# Fitting a nanobody to ferrous iron transport protein A

How does a binder grip a surface made mostly of loops, where nonpolar side chains lie among charges and exposed backbone? Burying the first is favorable, but the polar groups need new partners when they lose water. This is the problem posed by a site on ferrous iron transport protein A from Bifidobacterium.

Target sequence: MSNQKFRSTPGRAPAGQTPDGKPLTVRDCPLHVDATITGIRLDPQHRFRMLELGLRVGTTIRVTQRSNAGGRVVARGPERIALDGQTAASILLNLK

Starting nanobody: EVQLVESGGGLVQAGGSLRLSCVASGITSSIWVLAWYRQPPGNERDWVATIVRTGTAYADSVKGRFTVSRDNAKNTLYLQMNSLEPEDTATYYCWDHFRKIWGQGTLVTVSS

This is the structural model for those sequences.
């Protein structure tokens, strides 16, 4: 029996995943808490539009509202940006 | 499966304090986002506070008076409510964001 130190990491799960191991996105983000963008899985034209809105890898946002068809409103500092459901599902996050 | 059970509600005088508990029973992962909501009589559920692994967030109406915390060893979420006002009268619910599970609720009545 190997009861010597089972070297498990304390039970802290990765901040960028849901409990079932899927990537966390703006669509799945808890409301009212800070999160950091880690990826934007959109075609180049839509990714450029996100950059114009100040949404890039490393940006801290907070999801403040849910809207129709899976849409989300995100806060970036004083600005509020409405994202449709497909876009929200394409922006990857880590919880801070 | 996970179940959430709230406790600690009751009748309290304005200015008083209560501490609510929400025990998560069953198998829980270390990835969880828990929140408190409240439903005043005849009204919709309102968000109160959220705890994530790295921090907490509060509704403006409770900032400075309410504190959310958790005890990971007991899988328990707490809501410390101080300086209670009659407007805090509501059924308080625990919510597991990722599992989409509500607790049964615990009634808090604040008398003037």
């Amino acid at each position: 029996m190997s009861n010597q130190k089972f070297r498990s990491t304390p039970g802290r799960a990765p901040a960028g995943q849901t409990p079932d191991g899927k990537p966390l996105t703006v669509r799945d983000c808890p409301l009212h808490v800070d999160a950091t963008i880690t990826g934007i899985r959109l075609d180049p034209q839509h990714r450029f539009r996100m950059l114009e809105l100040g949404l890039r890898v490393g940006t801290t946002i907070r999801v403040t509202q849910r809207s129709n068809a899976g849409g989300r409103v995100v806060a970036r500092g004083p600005e509020r940006i409405a994202l449709d459901g497909q876009t929200a599902a394409s922006i990857l996050l880590n919880l801070k | 499966e996970v179940q959430l059970v709230e406790s600690g509600g009751g009748l309290v005088q304005a200015g008083g304090s209560l501490r609510l508990s929400c025990v998560a029973s069953g198998i829980t992962s270390s990835i969880w986002v828990l929140a408190w909501y409240r439903q005043p009589p005849g009204n919709e559920r309102d968000w109160v506070a959220t705890i994530v692994r790295t921090g907490t967030a509060y509704a403006d109406s409770v900032k400075g008076r309410f504190t959310v915390s958790r005890d990971n060893a007991k899988n328990t979420l707490y809501l410390q409510m101080n300086s209670l006002e009659p407007e805090d009268t509501a059924t308080y619910y625990c919510w597991d964001h990722f599992r989409k599970i509500w607790g049964q609720g615990t009634l808090v009545t604040v008398s003037s």

Numbering is sequential along each chain and follows no antibody scheme. All structures and outcomes here are computed predictions about the interface, not measurements.

The starting nanobody is the first working design. Each mutant is built from the working design, compared with it, and succeeds it only if predicted to be better.

## S30Y and F98P

What follows from tyrosine at 30 in CDR1 and proline at 98 in CDR3?

The pair is predicted to be damaging and is dropped. Binder S30 hydrogen-bonds to the backbone of target G11, while binder F98 rests against target T18, P19 and L24. The mutant cannot be placed reliably. Losing the aromatic ring may matter, but neither replacement is isolated.

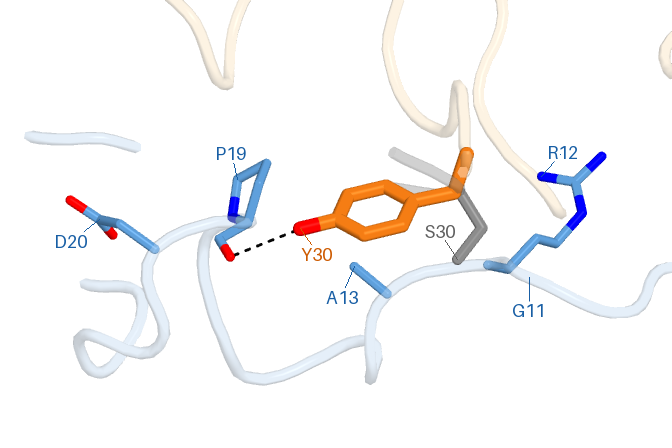
S30Y is shown near target G11, R12 and A13, with the old side chain gray, the new one orange and target residues blue. In every panel, a dashed line is a polar contact in that particular model; the text follows the consensus of the predictions, so the two can differ.

## S30T

How does threonine compare with serine at binder position 30?

It is expected to help, and S30T joins the working design. The hydrogen bond to target G11 disappears, leaving T30 without a lasting contact. The binder shifts, and its R53 stops packing against target R12. Easing that meeting of positive charges might contribute, although no new contact explains the gain.

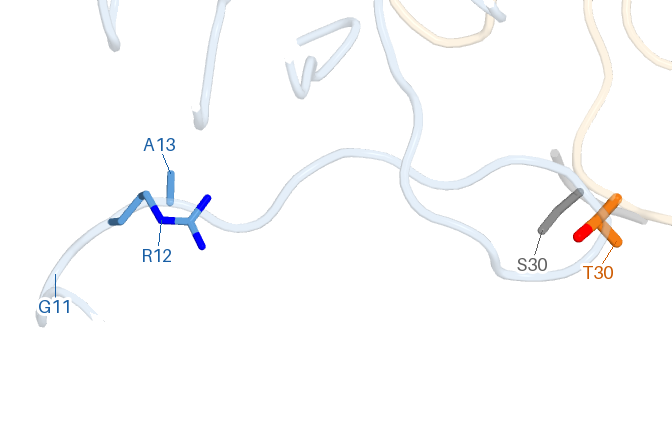
S30T is shown with target G11, R12 and A13.

## F98Y

What does adding a hydroxyl to the binder's F98 ring do?

Here it is predicted to diminish binding, so phenylalanine stays. F98 lies against target T18, P19 and L24, but the tyrosine mutant has no dependable pose, so contacts cannot reveal the cause.

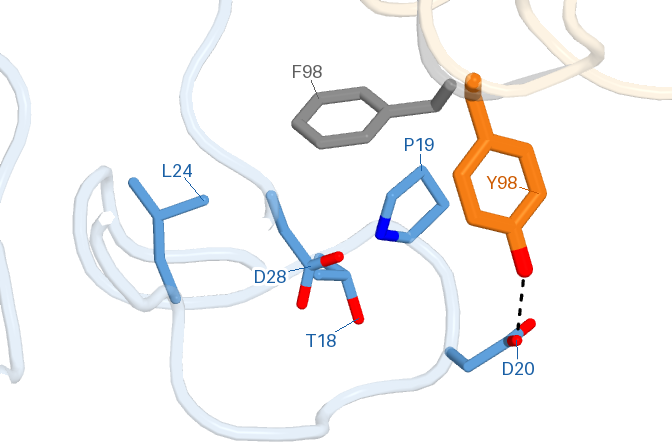
F98Y appears beside target T18, P19, D20 and L24.

## F98W

How does tryptophan fare at the same position?

It is predicted to be tolerated, with no gain to carry forward. W98 keeps target T18 and P19 and trades L24 for D20. Binder W32 picks up target L24, while binder V52 loses target V33, so the exchanges may roughly cancel.

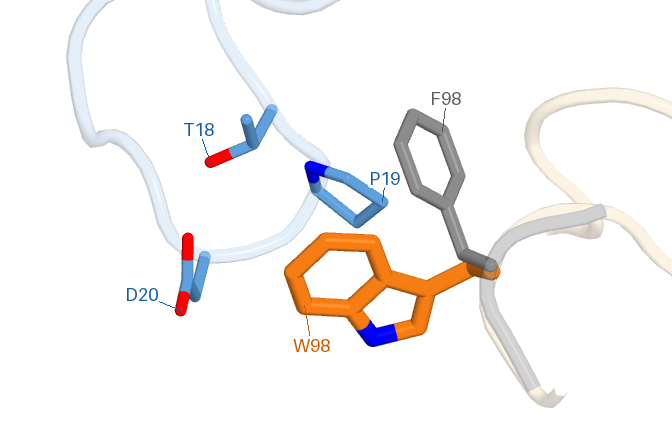
F98W is shown with target T18, P19 and D20, the old binder overlaid on the new pose.

## S29D and I31L

What happens when CDR1 takes aspartate at 29 and leucine at 31?

Together they are expected to hurt, and neither is kept. Beforehand, binder S29 grazes target P19, and binder I31 sits against target T18 and P19. The mutant's placement is uncertain, and either the added charge or the altered branching could be responsible.

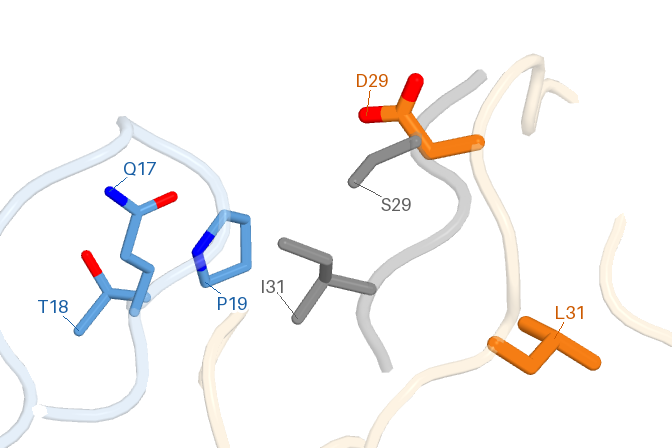
S29D and I31L are overlaid on the earlier pose beside target Q17, T18 and P19.

## A57T

What comes of exchanging alanine for threonine at 57 in CDR2?

The replacement is predicted to be neutral and is not adopted. A57 only brushes target H32 and V33, whereas T57 hydrogen-bonds to the H32 backbone. As the pose shifts, binder F98 gains target P30 but binder V52 loses target L95, which may offset the new bond.

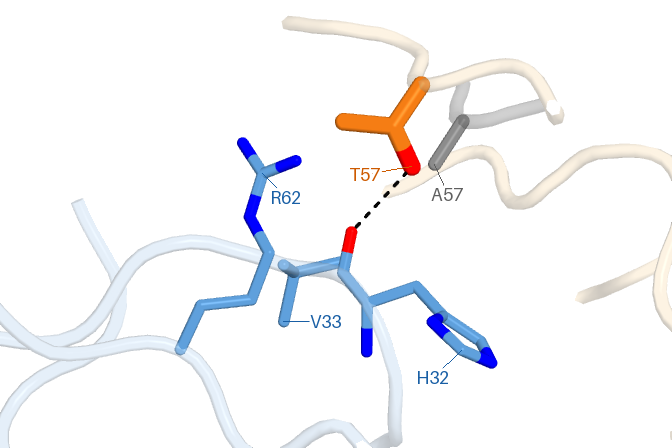
A57T is drawn with target H32, V33 and R62.

## I31R and F98I

How does the binder respond to arginine at 31 and isoleucine at 98?

This pair is predicted to be severely damaging and is discarded. Both original residues lean on target T18 and P19, with F98 also reaching target L24. No trustworthy pose emerges for the mutant. Adding charge while removing a ring plausibly spoils that shared packing.

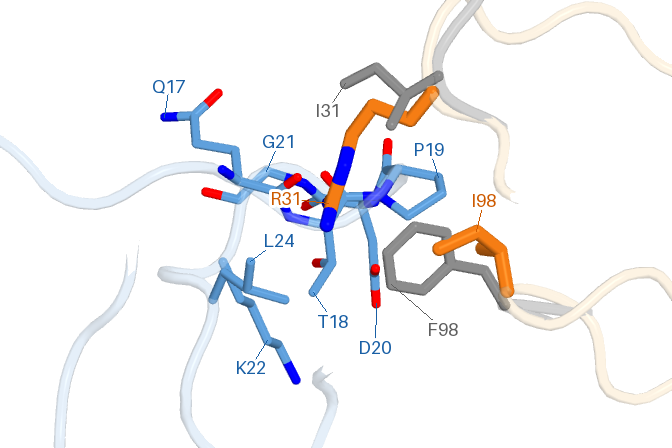
I31R and F98I are overlaid on the earlier pose near target T18, P19 and L24.

## T54A

What is the effect of trimming CDR2's T54 to alanine?

Predicted binding is about unchanged, and T54 remains. Its packing against target K96 fades to a glancing touch with alanine, the pose moves, and binder V52 leaves target L95. The threonine side chain therefore seems to contribute little here.

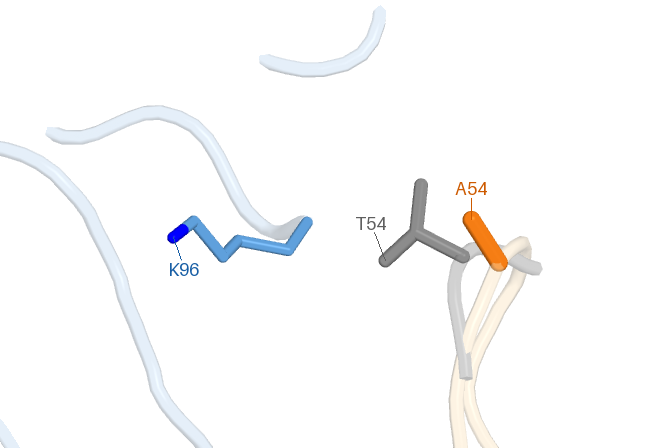
T54A is shown beside target K96, the old binder overlaid on the new pose.

## G55Q

What happens when glutamine replaces glycine at 55 in CDR2?

It is predicted to boost binding greatly, and G55Q enters the working design. Glycine makes no persistent contact, while Q55 lies against target V33 and D34 and hydrogen-bonds to the D34 backbone. The binder also resettles, bringing its W32 onto target P14 and its R53 onto target A15 and L95. Glutamine's reach and neutral amide probably suit this mixed surface, though the wider rearrangement may share the credit.

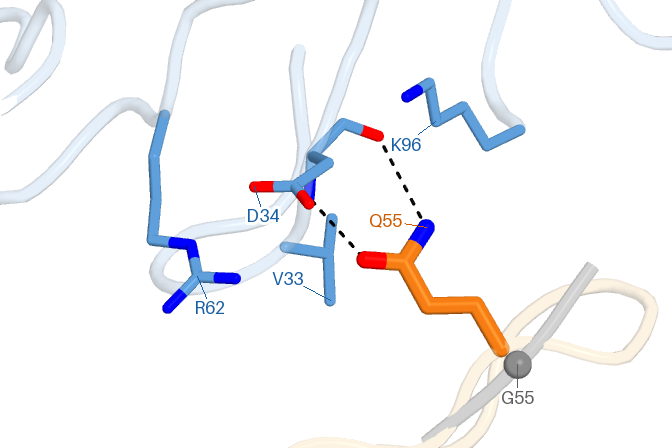
G55Q is shown with target V33, D34, R62 and K96, the old binder overlaid on the new pose.

## T30Y, W32R, T50K and F98Y

What do tyrosines at 30 and 98, arginine at 32 and lysine at 50 do together?

They are expected to hurt badly, and none is retained. In the working design, T30 skims target S8 through G11, W32 covers target A13, P14, T18 and P19, T50 meets target V33, and F98 meets target T18, P19 and L24. The mutant cannot be positioned with confidence. Charges at two packing positions are plausible culprits, but the effects cannot be separated.

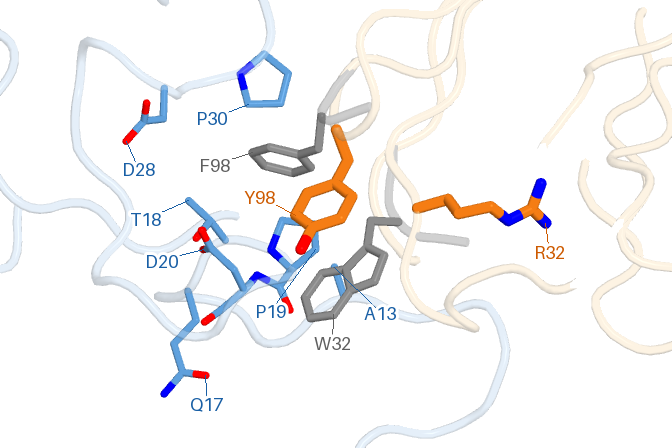
W32R and F98Y are overlaid on the earlier pose near target A13, T18, P19 and P30.

## F98Y with Q55 present

How does F98Y alone fare in the current working design?

This time it is predicted to be tolerated, though not adopted. Y98 keeps target P19 and exchanges T18 and L24 for D20. Binder W32 leaves target P14 for L24, P30 and L95, and binder H97 loses target C29. W32 may be compensating, which suggests that tyrosine's cost depends on its surroundings.

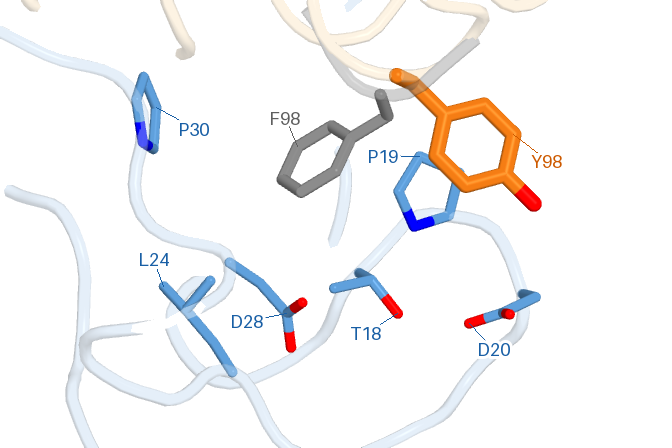
F98Y is drawn among target T18, P19, D20, L24 and P30.

## W32Y

What changes when CDR1's W32 becomes tyrosine?

The replacement is expected to make little difference, and W32 stays. Both rings contact target A13, P14, T18 and P19, so the smaller aromatic apparently does the same job.

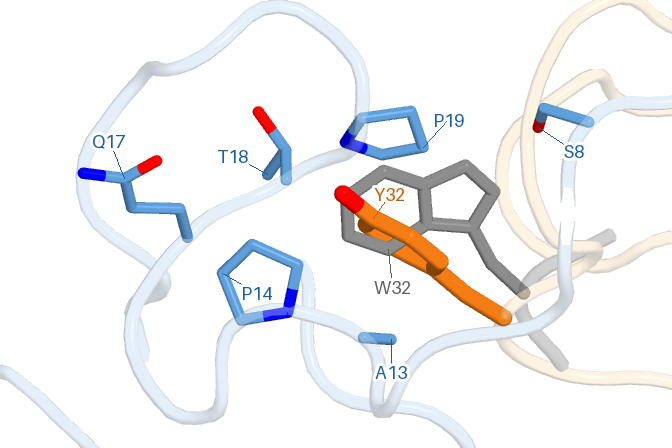
W32Y appears with target A13, P14, T18 and P19.

## T30S and A57T

What results from restoring serine at 30 while placing threonine at 57?

The combination is predicted to be advantageous, and both are carried forward. Where T30 skims target S8 through G11, S30 settles against target P19. Binder T57 turns alanine's light touch into packing against target H32 and a hydrogen bond to its backbone. Binder R53 also gains a bond to the backbone of target K96. Earlier, A57T alone is neutral and threonine is favored at 30, so the benefit probably depends on the pairing or on Q55.

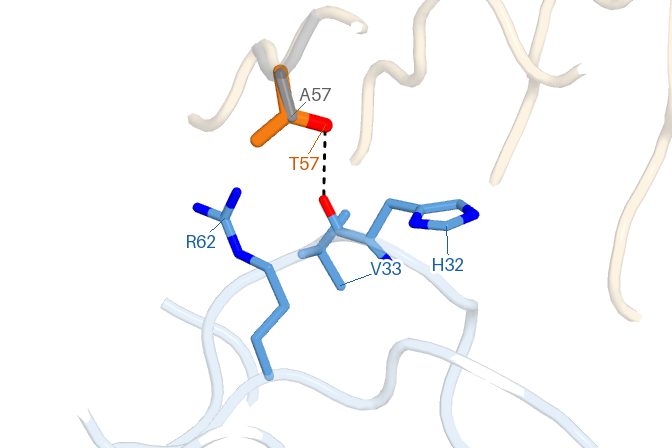
A57T is shown near target H32, V33 and R62.

## R53F

How does phenylalanine compare with arginine at 53 in CDR2?

It is predicted to diminish binding, so R53 stays. Despite lying near positively charged target R12, arginine hydrogen-bonds to the backbones of target A13 and K96 and packs against A15 and L95. F53 contacts target R12, A13 and L95 without those bonds, whose value seems to outweigh the repulsion.

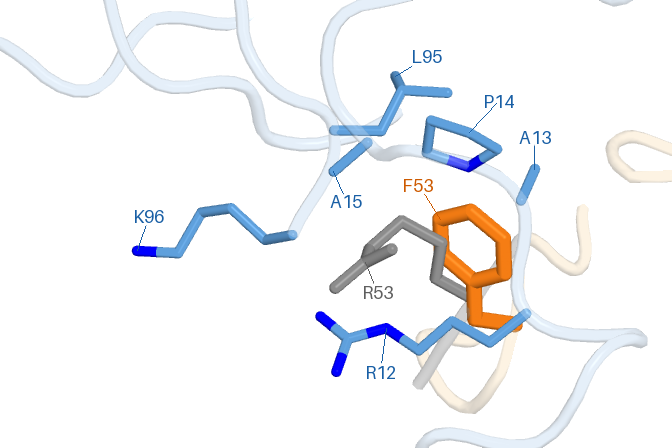
R53F is drawn with target R12, A13, A15, L95 and K96.

## S29A and Q55R

What follows from alanine at 29 and arginine at 55?

The pair is predicted to be strongly damaging and is set aside. Binder position 29 gives up packing against target F6 and merely grazes target G11. R55 abandons target V33 and D34 for K96, packing there and bonding to its backbone but bringing like charges together. Binder W32 slips from target P14, T18 and P19 to R12 and L95. Losing glutamine's contacts is a likely cause, though S29A may contribute.

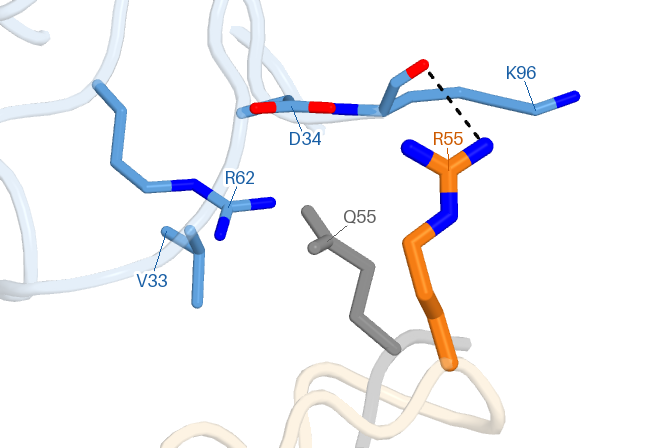
Q55R appears beside target V33, D34, R62 and K96.

## I31H, V33A, F98W and R99N

What happens with histidine at 31, alanine at 33, tryptophan at 98 and asparagine at 99?

The set is expected to help, and all four join the working design. In CDR1, H31 reaches target P19, whereas I31 by now lacks a stable contact, and A33 loosens valine's hold on target P30. In CDR3, W98 keeps target T18, P19 and L24 and adds P30, while neither residue at 99 engages steadily. The pose shifts, with binder V52 gaining target P30 and binder W32 losing target A13, P14 and T18. Rings against prolines may explain the gain, but no single replacement can claim it.

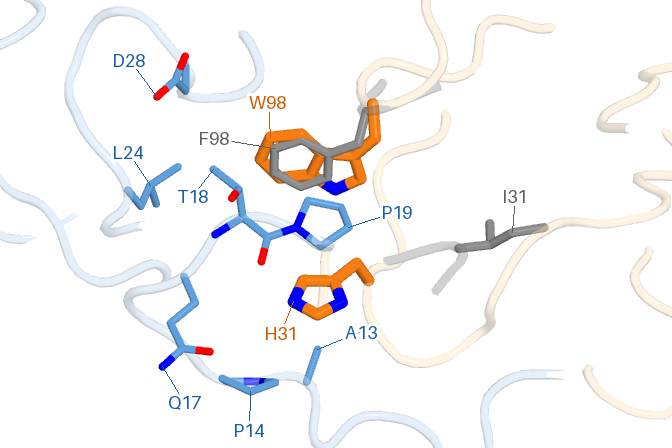
F98W and I31H are shown with target P14, T18, P19 and L24.

## T50I and W98N

How do isoleucine at 50 in CDR2 and asparagine at 98 fare?

They are expected to hurt and are not kept. I50 adds target H32 to threonine's contact with target V33, but N98 retains only target P19 from tryptophan's patch. Binder W32 gains target P19, P30 and L95, while binder H31 loses target P19 and binder H97 loses target C29. The missing ring is the likelier cause, though it is not tested alone.

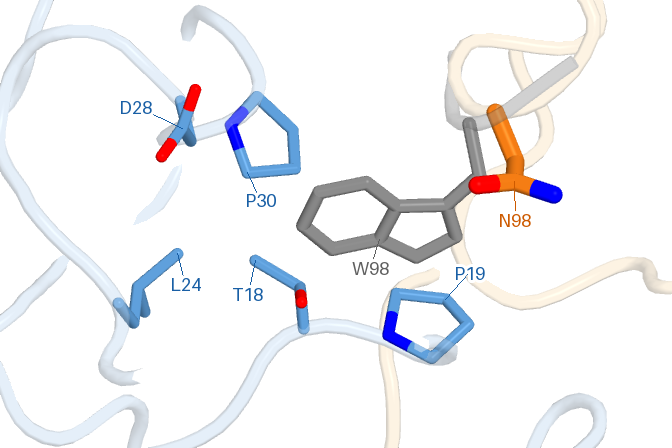
W98N is drawn with target T18, P19, L24 and P30.

## What this target wants from a binder

The best design carries I31H, V33A, G55Q, A57T, F98W and R99N. Its interface is confidently modelled, and it is predicted to bind far better than the start.

Final sequence: EVQLVESGGGLVQAGGSLRLSCVASGITSSHWALAWYRQPPGNERDWVATIVRTQTTYADSVKGRFTVSRDNAKNTLYLQMNSLEPEDTATYYCWDHWNKIWGQGTLVTVSS

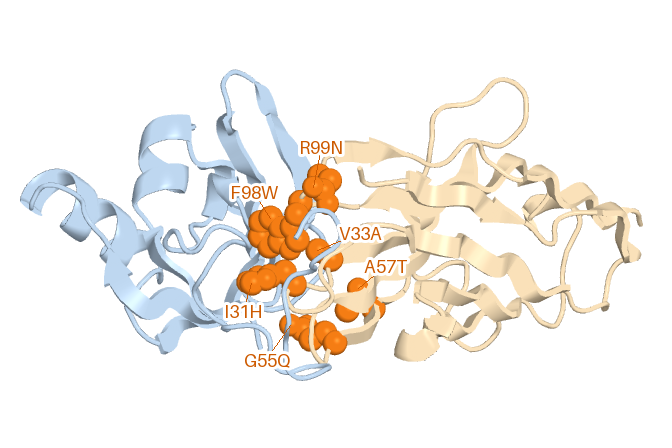
The final complex shows the target in pale blue and the binder in pale orange, with side chains that differ from the start as orange spheres.

The predictions favor polar residues that hydrogen-bond to the target's backbone. Glutamine at 55, bonding to target D34, has the clearest support, followed by arginine at 53, bonding to target A13 and K96. Binder T54, T57 and H97 bond likewise to target K96, H32 and D28, respectively, although alanine is tolerated at 54.

They also favor a large aromatic at 98, over target T18, P19, L24 and P30, with tryptophan coming out ahead only alongside other replacements. Binder H31, W47, T50 and V52 supply the surrounding packing, and a small hydroxyl-bearing residue suits position 30.

The predictions argue against trading R53's hydrogen bonds for hydrophobic bulk. They also disfavor nonaromatic residues at 98 and positive charges at 31, 32, 50 or 55, though those warnings come from combined replacements. Because one replacement can fare differently as its neighbors change, each is best judged in the design that will carry it.